Mutational analysis of a nanobody against a Sphingomonadales host attachment protein

The target was a host attachment protein from Sphingomonadales, possibly a single domain of it.

Target sequence: MKIAYGTILLVTDGSKTLMMRNEGDALYPELSVVAHREIDNPPNREQLADAPGVSFSSMGGARNSYQQTDIHRLQEDRFAMEAAEALAKAIDGNEADIIVVAPPATLHVLRDHYTSAIRKRLIAEVDKDLVKTPTAEILRLLTDWPHRS

Starting nanobody (VHH), numbered sequentially along the chain: QVQLQESGGGLVQAGGSLRLSCAASGHTSSLFVMGWFRQAPGKEREFVGAIKLQFDITSYADSVKDRFTISRDNAKNTVYLEMNNLKPEDTAVYYCAASHFGPSGGRLDEEDAYWGQGTQVTVSS

The predicted pose of the binder on its target:
């Protein structure tokens, strides 16, 4: 796809967000990071919920494991909601196109929190987790989008 | 690859209504936008309308605004064009188009689109 000057990219997954802008044009795109955020929400909370040394039959251990799983999911959902809010602020006062790159579960949460301005300016959703991908590789993938058959 | 199949074309009297369907098959999960174009004999193909599939956000050419409505099936990769108050100038071959991305201006980029075979709509006076 062609990426116009000033296009805002939101690249996120449930624990890390990169917000980028095309500072070049559609012929010579140049992505720069304009904001980033991450939280510590590792899967080892689920492992800690299964930790030995407590009597689950006497303490409601299934409830404790269940509660820690809920906290992890709630933190991911909150993180995605906050990413959509940051995107809404980033496009305030301009007419930038928007591209969102996130895994399917994260896209589902983001869509529930998009403003009408985001929905109107959104030109693509890329259902990939690219938060650890180098900026040049992200740009190449977007330029070659859609995926090869 | 994405394949598009239009149906529902035909002959209708001026002032009448017609509903076109477009079914998408193949790699449809990443489609972002679907829409309709039309081409009358001896004329360039023109944009009719489009829908952003995830948000049901529609856009229309001025010539059909308030007469045509685009909708979709929630569970299917099928888009509809409901045409009301048809006029003889609406006579054309109607093409379904789809893309994995769409410009913010609400038009579908013809260079990067998949195309159906087209369906004839004829409006008699």
């Amino acid at each position: 796809m062609k990426i116009a000057y000033g296009t805002i990219l939101l690249v996120t997954d449930g624990s890390k967000t990169l917000m980028m802008r095309n500072e070049g044009d559609a012929l010579y795109p140049e992505l720069s990071v304009v904001a980033h955020r991450e939280i510590d929400n590792p899967p080892n909370r689920e492992q800690l919920a299964d930790a030995p040394g407590v009597s689950f039959s006497s303490m409601g251990g299934a409830r404790n494991s269940y509660q820690q799983t809920d906290i992890h999911r709630l933190q991911e959902d909150r993180f995605a909601m906050e990413a959509a809010e940051a995107l809404a602020k980033a496009i305030d006062g301009n007419e930038a196109d928007i591209i969102v790159v996130a895994p399917p579960a994260t896209l589902h949460v983001l869509r529930d929190h998009y403003t009408s301005a985001i929905r109107k300016r959104l030109i693509a959703e890329v259902d990939k987790d690219l938060v650890k991908t180098p900026t040049a590789e992200i740009l190449r993938l977007l330029t070659d989008w859609p995926h090869r058959s | 690859q994405v394949q598009l199949q239009e149906s529902g074309g035909g002959l209708v009297q001026a002032g009448g209504s017609l509903r076109l369907s477009c079914a998408a098959s193949g790699h449809t999960s990443s489609l972002f936008v679907m829409g309709w174009f039309r081409q009358a004999p001896g004329k360039e193909r023109e944009f009719v309308g489009a829908i952003k599939l995830q948000f049901d956000i529609t856009s229309y050419a001025d010539s059909v605004k308030d007469r045509f409505t685009i909708s979709r099936d929630n569970a299917k990769n099928t888009v509809y064009l409901e045409m009301n108050n048809l006029k003889p100038e609406d006579t054309a071959v109607y093409y379904c188009a789809a893309s994995h991305f769409g410009p913010s201006g609400g038009r579908l980029d013809e260079e990067d689109a998949y195309w159906g075979q087209g369906t004839q709509v004829t409006v008699s006076s």

All structures and binding effects were computed, not measured, and may be mistaken.

Variant 1. G102V was introduced into CDR3 of the starting nanobody, which served as the first reference. G102 had formed a backbone-to-backbone hydrogen bond with target I123. The binding prediction for G102V was a gain, and the variant became the reference. V102 kept the hydrogen bond and also packed against I123, while binder F32 gained contact with target E125. Valine probably helped by adding a compact hydrophobic contact and stiffening a backbone already paired with the target.

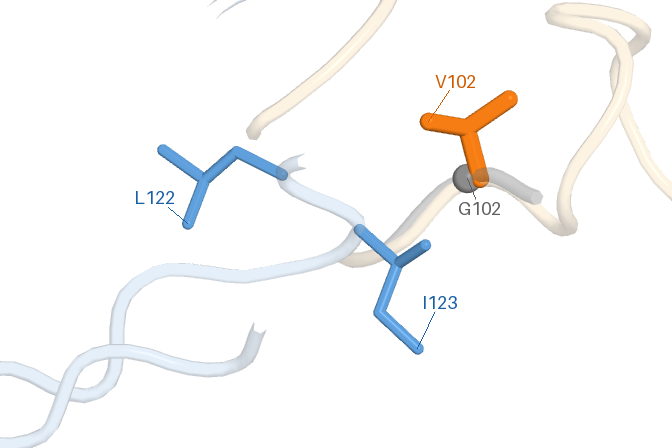
G102V near target L122 and I123, with the old side chain in gray, the new one in orange and target residues in blue. Dashes in these pictures mark polar contacts in a single prediction; the text counts only contacts that most of the models share.

Variant 2. F32V/F55M/D112Y changed a residue in each CDR. F32 (CDR1) had lain against target L122, I123, A124 and E125, and F55 (CDR2) against target R111, Y114, R119 and L122, whereas D112 (CDR3) only grazed target R148. The predicted consequence for complex formation was a large loss, and the reference was retained. The variant could not be placed reliably on the target. Removing both aromatic rings from a largely hydrophobic patch was a plausible cause, although the mutations were not separated.

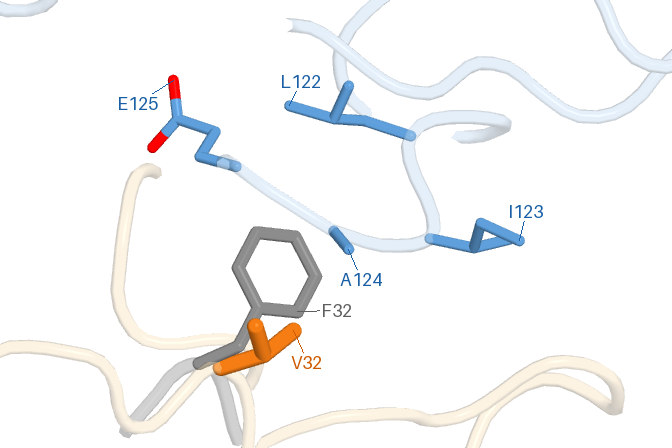
F32V, with the variant superposed on the reference pose, beside target L122, I123, A124 and E125.

Variant 3. F101Y/P103A altered the CDR3 residues flanking V102. F101 had packed against target M1, and P103 had made marginal contact with target I123. The pair was notable for a predicted improvement in binding and was carried forward. Y101 reached target A124 as well as M1, while A103 remained at the margin of I123. Either the longer reach of tyrosine or the release of proline's backbone constraint could have contributed.

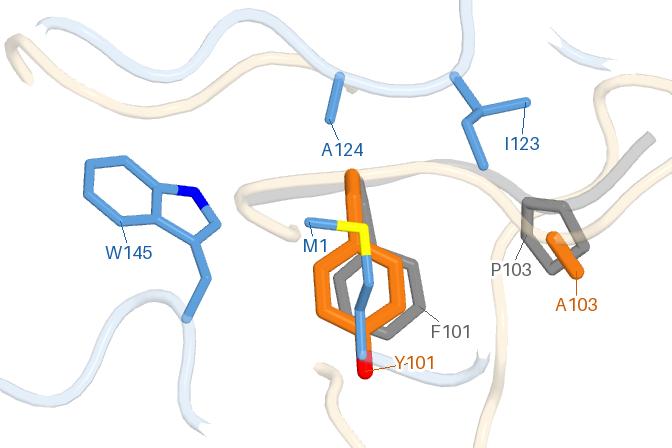
F101Y/P103A with target M1, I123, A124 and W145.

Variant 4. F32M/H100S/Y101G replaced ring-bearing residues in CDR1 and CDR3. F32 had covered target L122 through E125, H100 had rested on target P146, and Y101 had contacted target M1 and A124. These mutations were expected to lower affinity sharply and were discarded. No dependable model of the complex emerged. Flexible or small residues presumably could not replace the broad packing surfaces of the rings, but the share of each mutation was unknown.

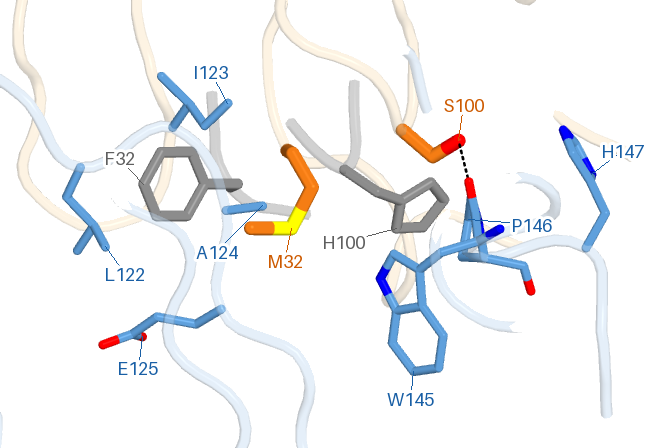
F32M and H100S with target L122 through E125 and W145 through H147.

Variant 5. F32Y/Y101F added a hydroxyl to the ring lying on target L122 through E125 and removed one from the ring touching target M1 and A124. Predicted binding deteriorated severely relative to the reference, which stayed in place. Y32 donated a hydrogen bond to the backbone of target L122 and still packed on L122, I123 and A124, but no longer on E125. F101 contacted only target M1, and binder F55 lost target L122. The added hydroxyl may have crowded the site shared by binder residues 32 and 55, at a cost that the new hydrogen bond did not repay.

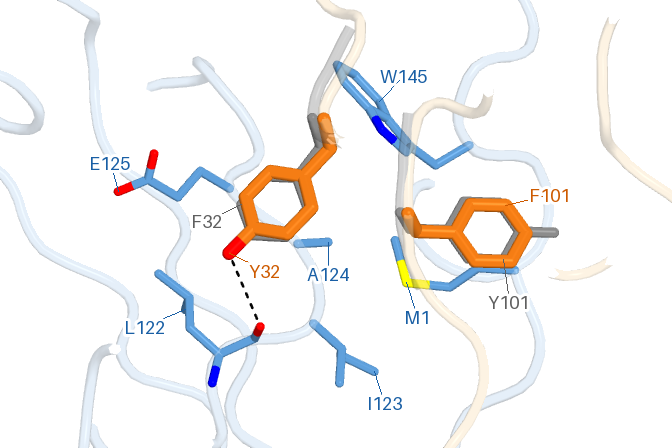
F32Y/Y101F with target M1, L122 through E125 and W145.

Variant 6. V33A/Q54R/E111G combined mutations in CDR1, CDR2 and CDR3. Q54 had hydrogen-bonded to and packed against target R111, while binder V33 and E111 had no persistent target contact. The computed verdict on binding was a gain, and this variant became the reference. R54 still packed against target R111, but the hydrogen bond gave way to a close approach of like charges, and A33 and G111 remained out of contact. The contacts did not explain the gain. Arginine side chains can stack despite their charge, and the other mutations may have affected loop shape, but none was tested alone here.

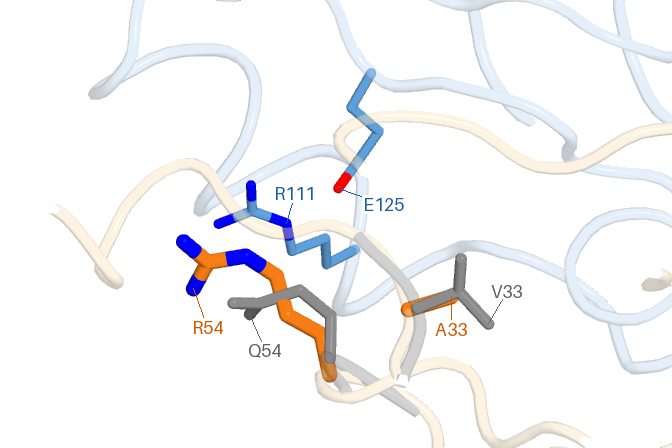
Q54R and V33A with target R111 and E125.

Variant 7. F55H/Y101F/D112P was made next. In the updated reference, F55 packed against target Y114, R119 and L122, Y101 against target M1, A124 and P146, and D112 brushed target W145 and P146. The modelled effect on complex formation was a large loss, and the mutations were dropped. The binding pose was too uncertain to assign contacts. A smaller, more polar histidine may have suited the site at target Y114 and L122 poorly, and proline may have distorted CDR3.

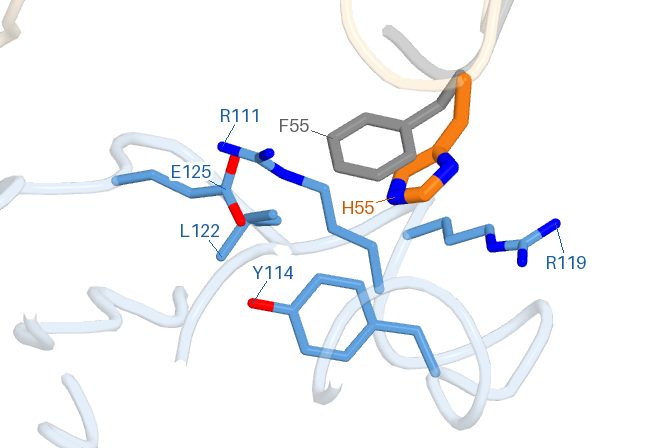
F55H, with the variant superposed on the reference pose, beside target R111, Y114, R119, L122 and E125.

Variant 8. Y101F/D112E removed the hydroxyl from the ring on target M1, A124 and P146 and lengthened the acidic residue that skimmed target W145 and P146. The pair was notable for leaving predicted binding about where it was, and it was not adopted. F101 kept only the M1 contact, while E112 formed a hydrogen bond with target H147. The effects may have cancelled, or both may have been small. The result suggested that F32Y, more than Y101F, had caused the loss in variant 5.

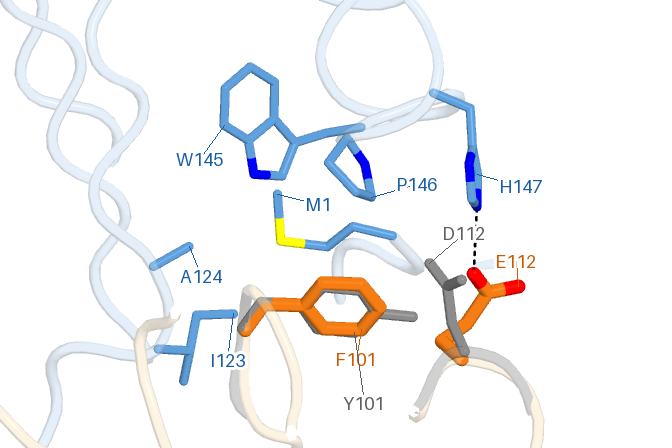
Y101F/D112E with target M1, I123, A124 and W145 through H147.

Variant 9. F55Y/Y101F added a hydroxyl to the ring contacting target Y114, R119 and L122, and again removed it from the ring contacting target M1, A124 and P146. The mutations were expected to leave affinity essentially intact, so the reference did not change. Y55 preserved the phenylalanine's contacts and added packing and a hydrogen bond with target E125, which binder F32 also reached. F101 again touched only target M1. Position 55 thus appeared to have room for a hydroxyl, probably because a polar partner was within reach.

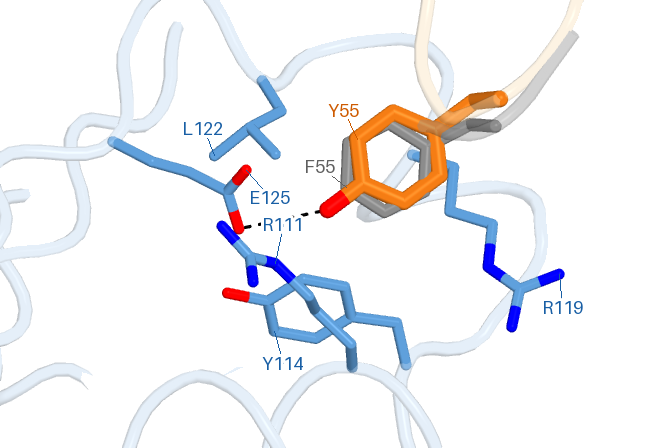
F55Y with target R111, Y114, R119, L122 and E125.

Variant 10. R54K/V102R exchanged the arginine beside target R111 for lysine, and the valine that packed and paired with target I123 for arginine. Modelled binding fell far below that of the reference, and the variant was rejected. No reliable bound arrangement was found. A long, charged side chain was probably a poor match for I123, and lysine lacks the flat guanidinium group that could stack on R111. Either mutation could have been responsible.

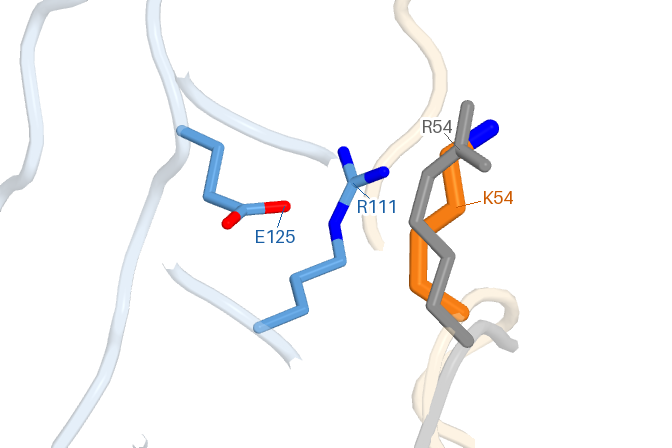
R54K with target R111 and E125.

Variant 11. R54Q/V102G restored the starting residues at the positions facing target R111 and I123, respectively. The binding prediction was a large loss, and the reference was kept. Q54 packed on R111 without a hydrogen bond, and G102 retained its backbone bond to I123 but lacked the valine's packing. Binder F55 also lost target L122, and binder Y101 lost target A124. This agreed with the benefit of valine in variant 1 and suggested that one or both residues helped seat the neighboring rings.

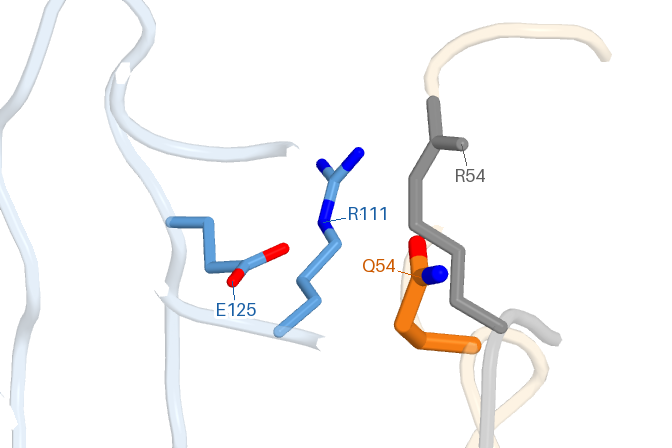
R54Q with target R111 and E125.

Variant 12. F32M/Y101S/A103D changed CDR1 and CDR3. F32 had packed on target L122, I123 and A124, Y101 on target M1, A124 and P146, and A103 had lightly touched I123. The predicted result for complex formation was a large loss, and the variant was set aside. M32 held only L122 and I123, S101 held only M1, and D103 stayed peripheral to I123. Reduced packing, including the loss of A124 from both former aromatic positions, was the likely reason, although the new charge may also have contributed.

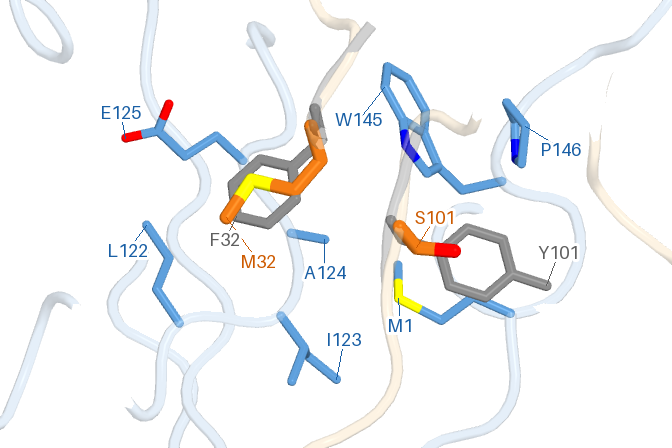
F32M and Y101S with target M1, L122 through E125, W145 and P146.

Variant 13. V102Y enlarged the residue that packed against target I123 and hydrogen-bonded to its backbone. This mutation was notable for impairing predicted binding, and valine was retained. Y102 kept both interactions, and the backbone of binder G105 gained a hydrogen bond to target D97. The contacts alone therefore did not account for the loss. A compact, β-branched side chain may fit this backbone pairing better than a bulky ring.

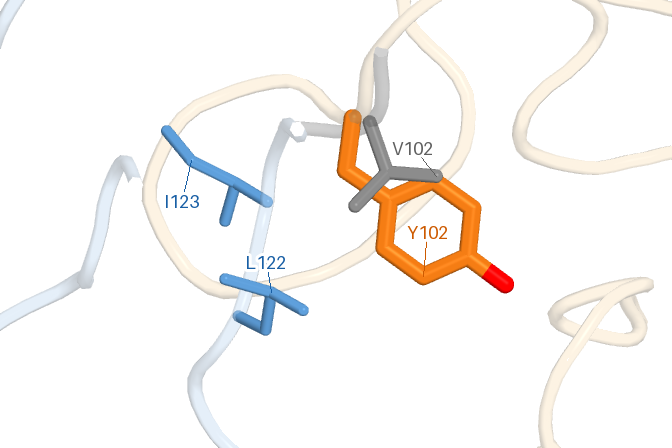
V102Y with target L122 and I123.

Variant 14. F32L substituted an aliphatic side chain for the ring on target L122, I123 and A124. It was expected to reduce affinity greatly and was not carried forward. L32 contacted only I123. As a single mutation, it indicated that hydrophobicity alone was insufficient here, and that the size and flat shape of phenylalanine were probably needed to span this stretch of the target.

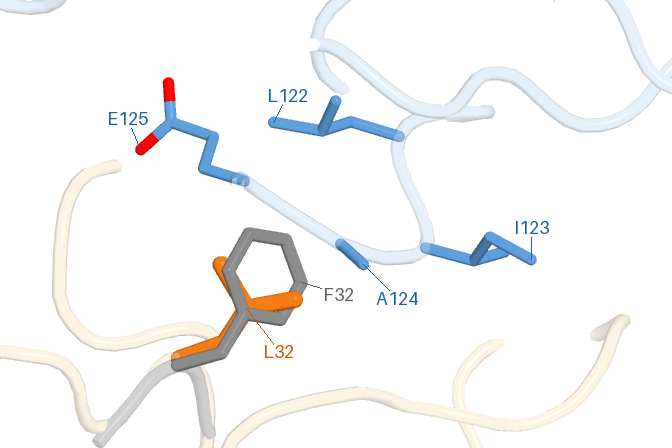
F32L with target L122, I123, A124 and E125.

Variant 15. R54M removed the positive charge from the side chain packed against target R111. Predicted binding declined relative to the reference, which was retained. M54 packed on target R111 and E125, but binder F55 lost target L122 and binder Y101 lost target A124, as in variant 11. Relieving the apparent repulsion thus brought no net benefit. Arginine may instead have supported a pose in which the aromatic residues packed more fully.

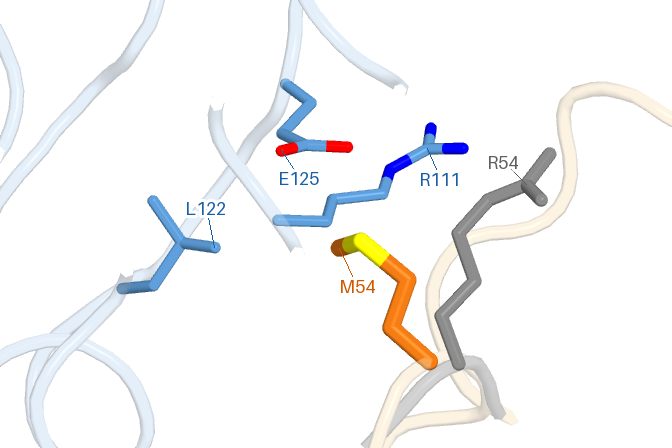
R54M with target R111, L122 and E125.

Variant 16. Y101W/V102G enlarged the ring on target M1, A124 and P146 and removed the side chain packed on target I123. The computed verdict on binding was a loss, and the reference stood. W101 kept M1 and P146 and exchanged A124 for target W145, while G102 kept only the backbone hydrogen bond to I123. Losing the valine could have sufficed to explain the decline, so the effect of tryptophan remained unresolved.

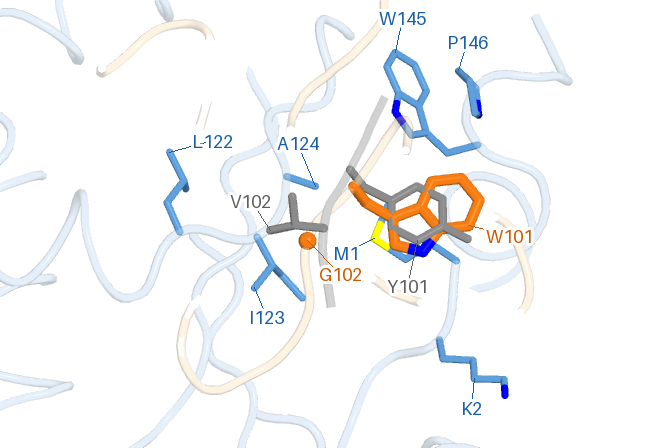
Y101W/V102G with target M1, K2, L122, I123, A124, W145 and P146.

The best design was variant 6, which carried V33A/Q54R/F101Y/G102V/P103A/E111G relative to the starting nanobody. It was predicted to bind far better than the starting sequence, and its interface was modelled with confidence.

Final sequence: QVQLQESGGGLVQAGGSLRLSCAASGHTSSLFAMGWFRQAPGKEREFVGAIKLRFDITSYADSVKDRFTISRDNAKNTVYLEMNNLKPEDTAVYYCAASHYVASGGRLDEGDAYWGQGTQVTVSS

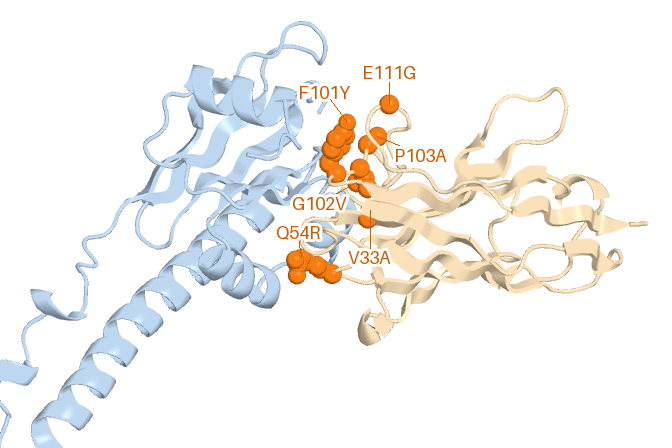
The final complex, with the target in pale blue, the binder in pale orange and side chains that differ from the start as orange spheres.

Overall, the predictions favored a binder that covered target R119 through A124 with close packing and backbone hydrogen bonds. Binder K52 bonded to the backbone of target R119, K120 and L122. Binder I57 packed on target R119 and H100 on target P146, while S104 hydrogen-bonded to target D97. K52, I57 and S104 were never varied, and H100 only in combination, so their side-chain requirements remained open.

Among the varied binder positions, the predictions favored phenylalanine at 32, over target L122, I123 and A124, and compact hydrophobic valine at 102, against target I123. Position 55 appeared to need phenylalanine or tyrosine for target Y114, R119 and L122. Position 101 suited an aromatic ring at target M1, with tyrosine also reaching A124 and P146. Arginine was preferred at 54 despite the neighboring target R111. The predictions argued against leucine at 32, glycine or tyrosine at 102 and methionine at 54. On evidence from combined mutations only, they also disfavored tyrosine at 32, arginine at 102 and the replacement of interface rings by small or flexible residues. Added hydrogen bonds did not by themselves signal better predicted binding, and preserving the packing around target L122 through A124 was the more consistent guide.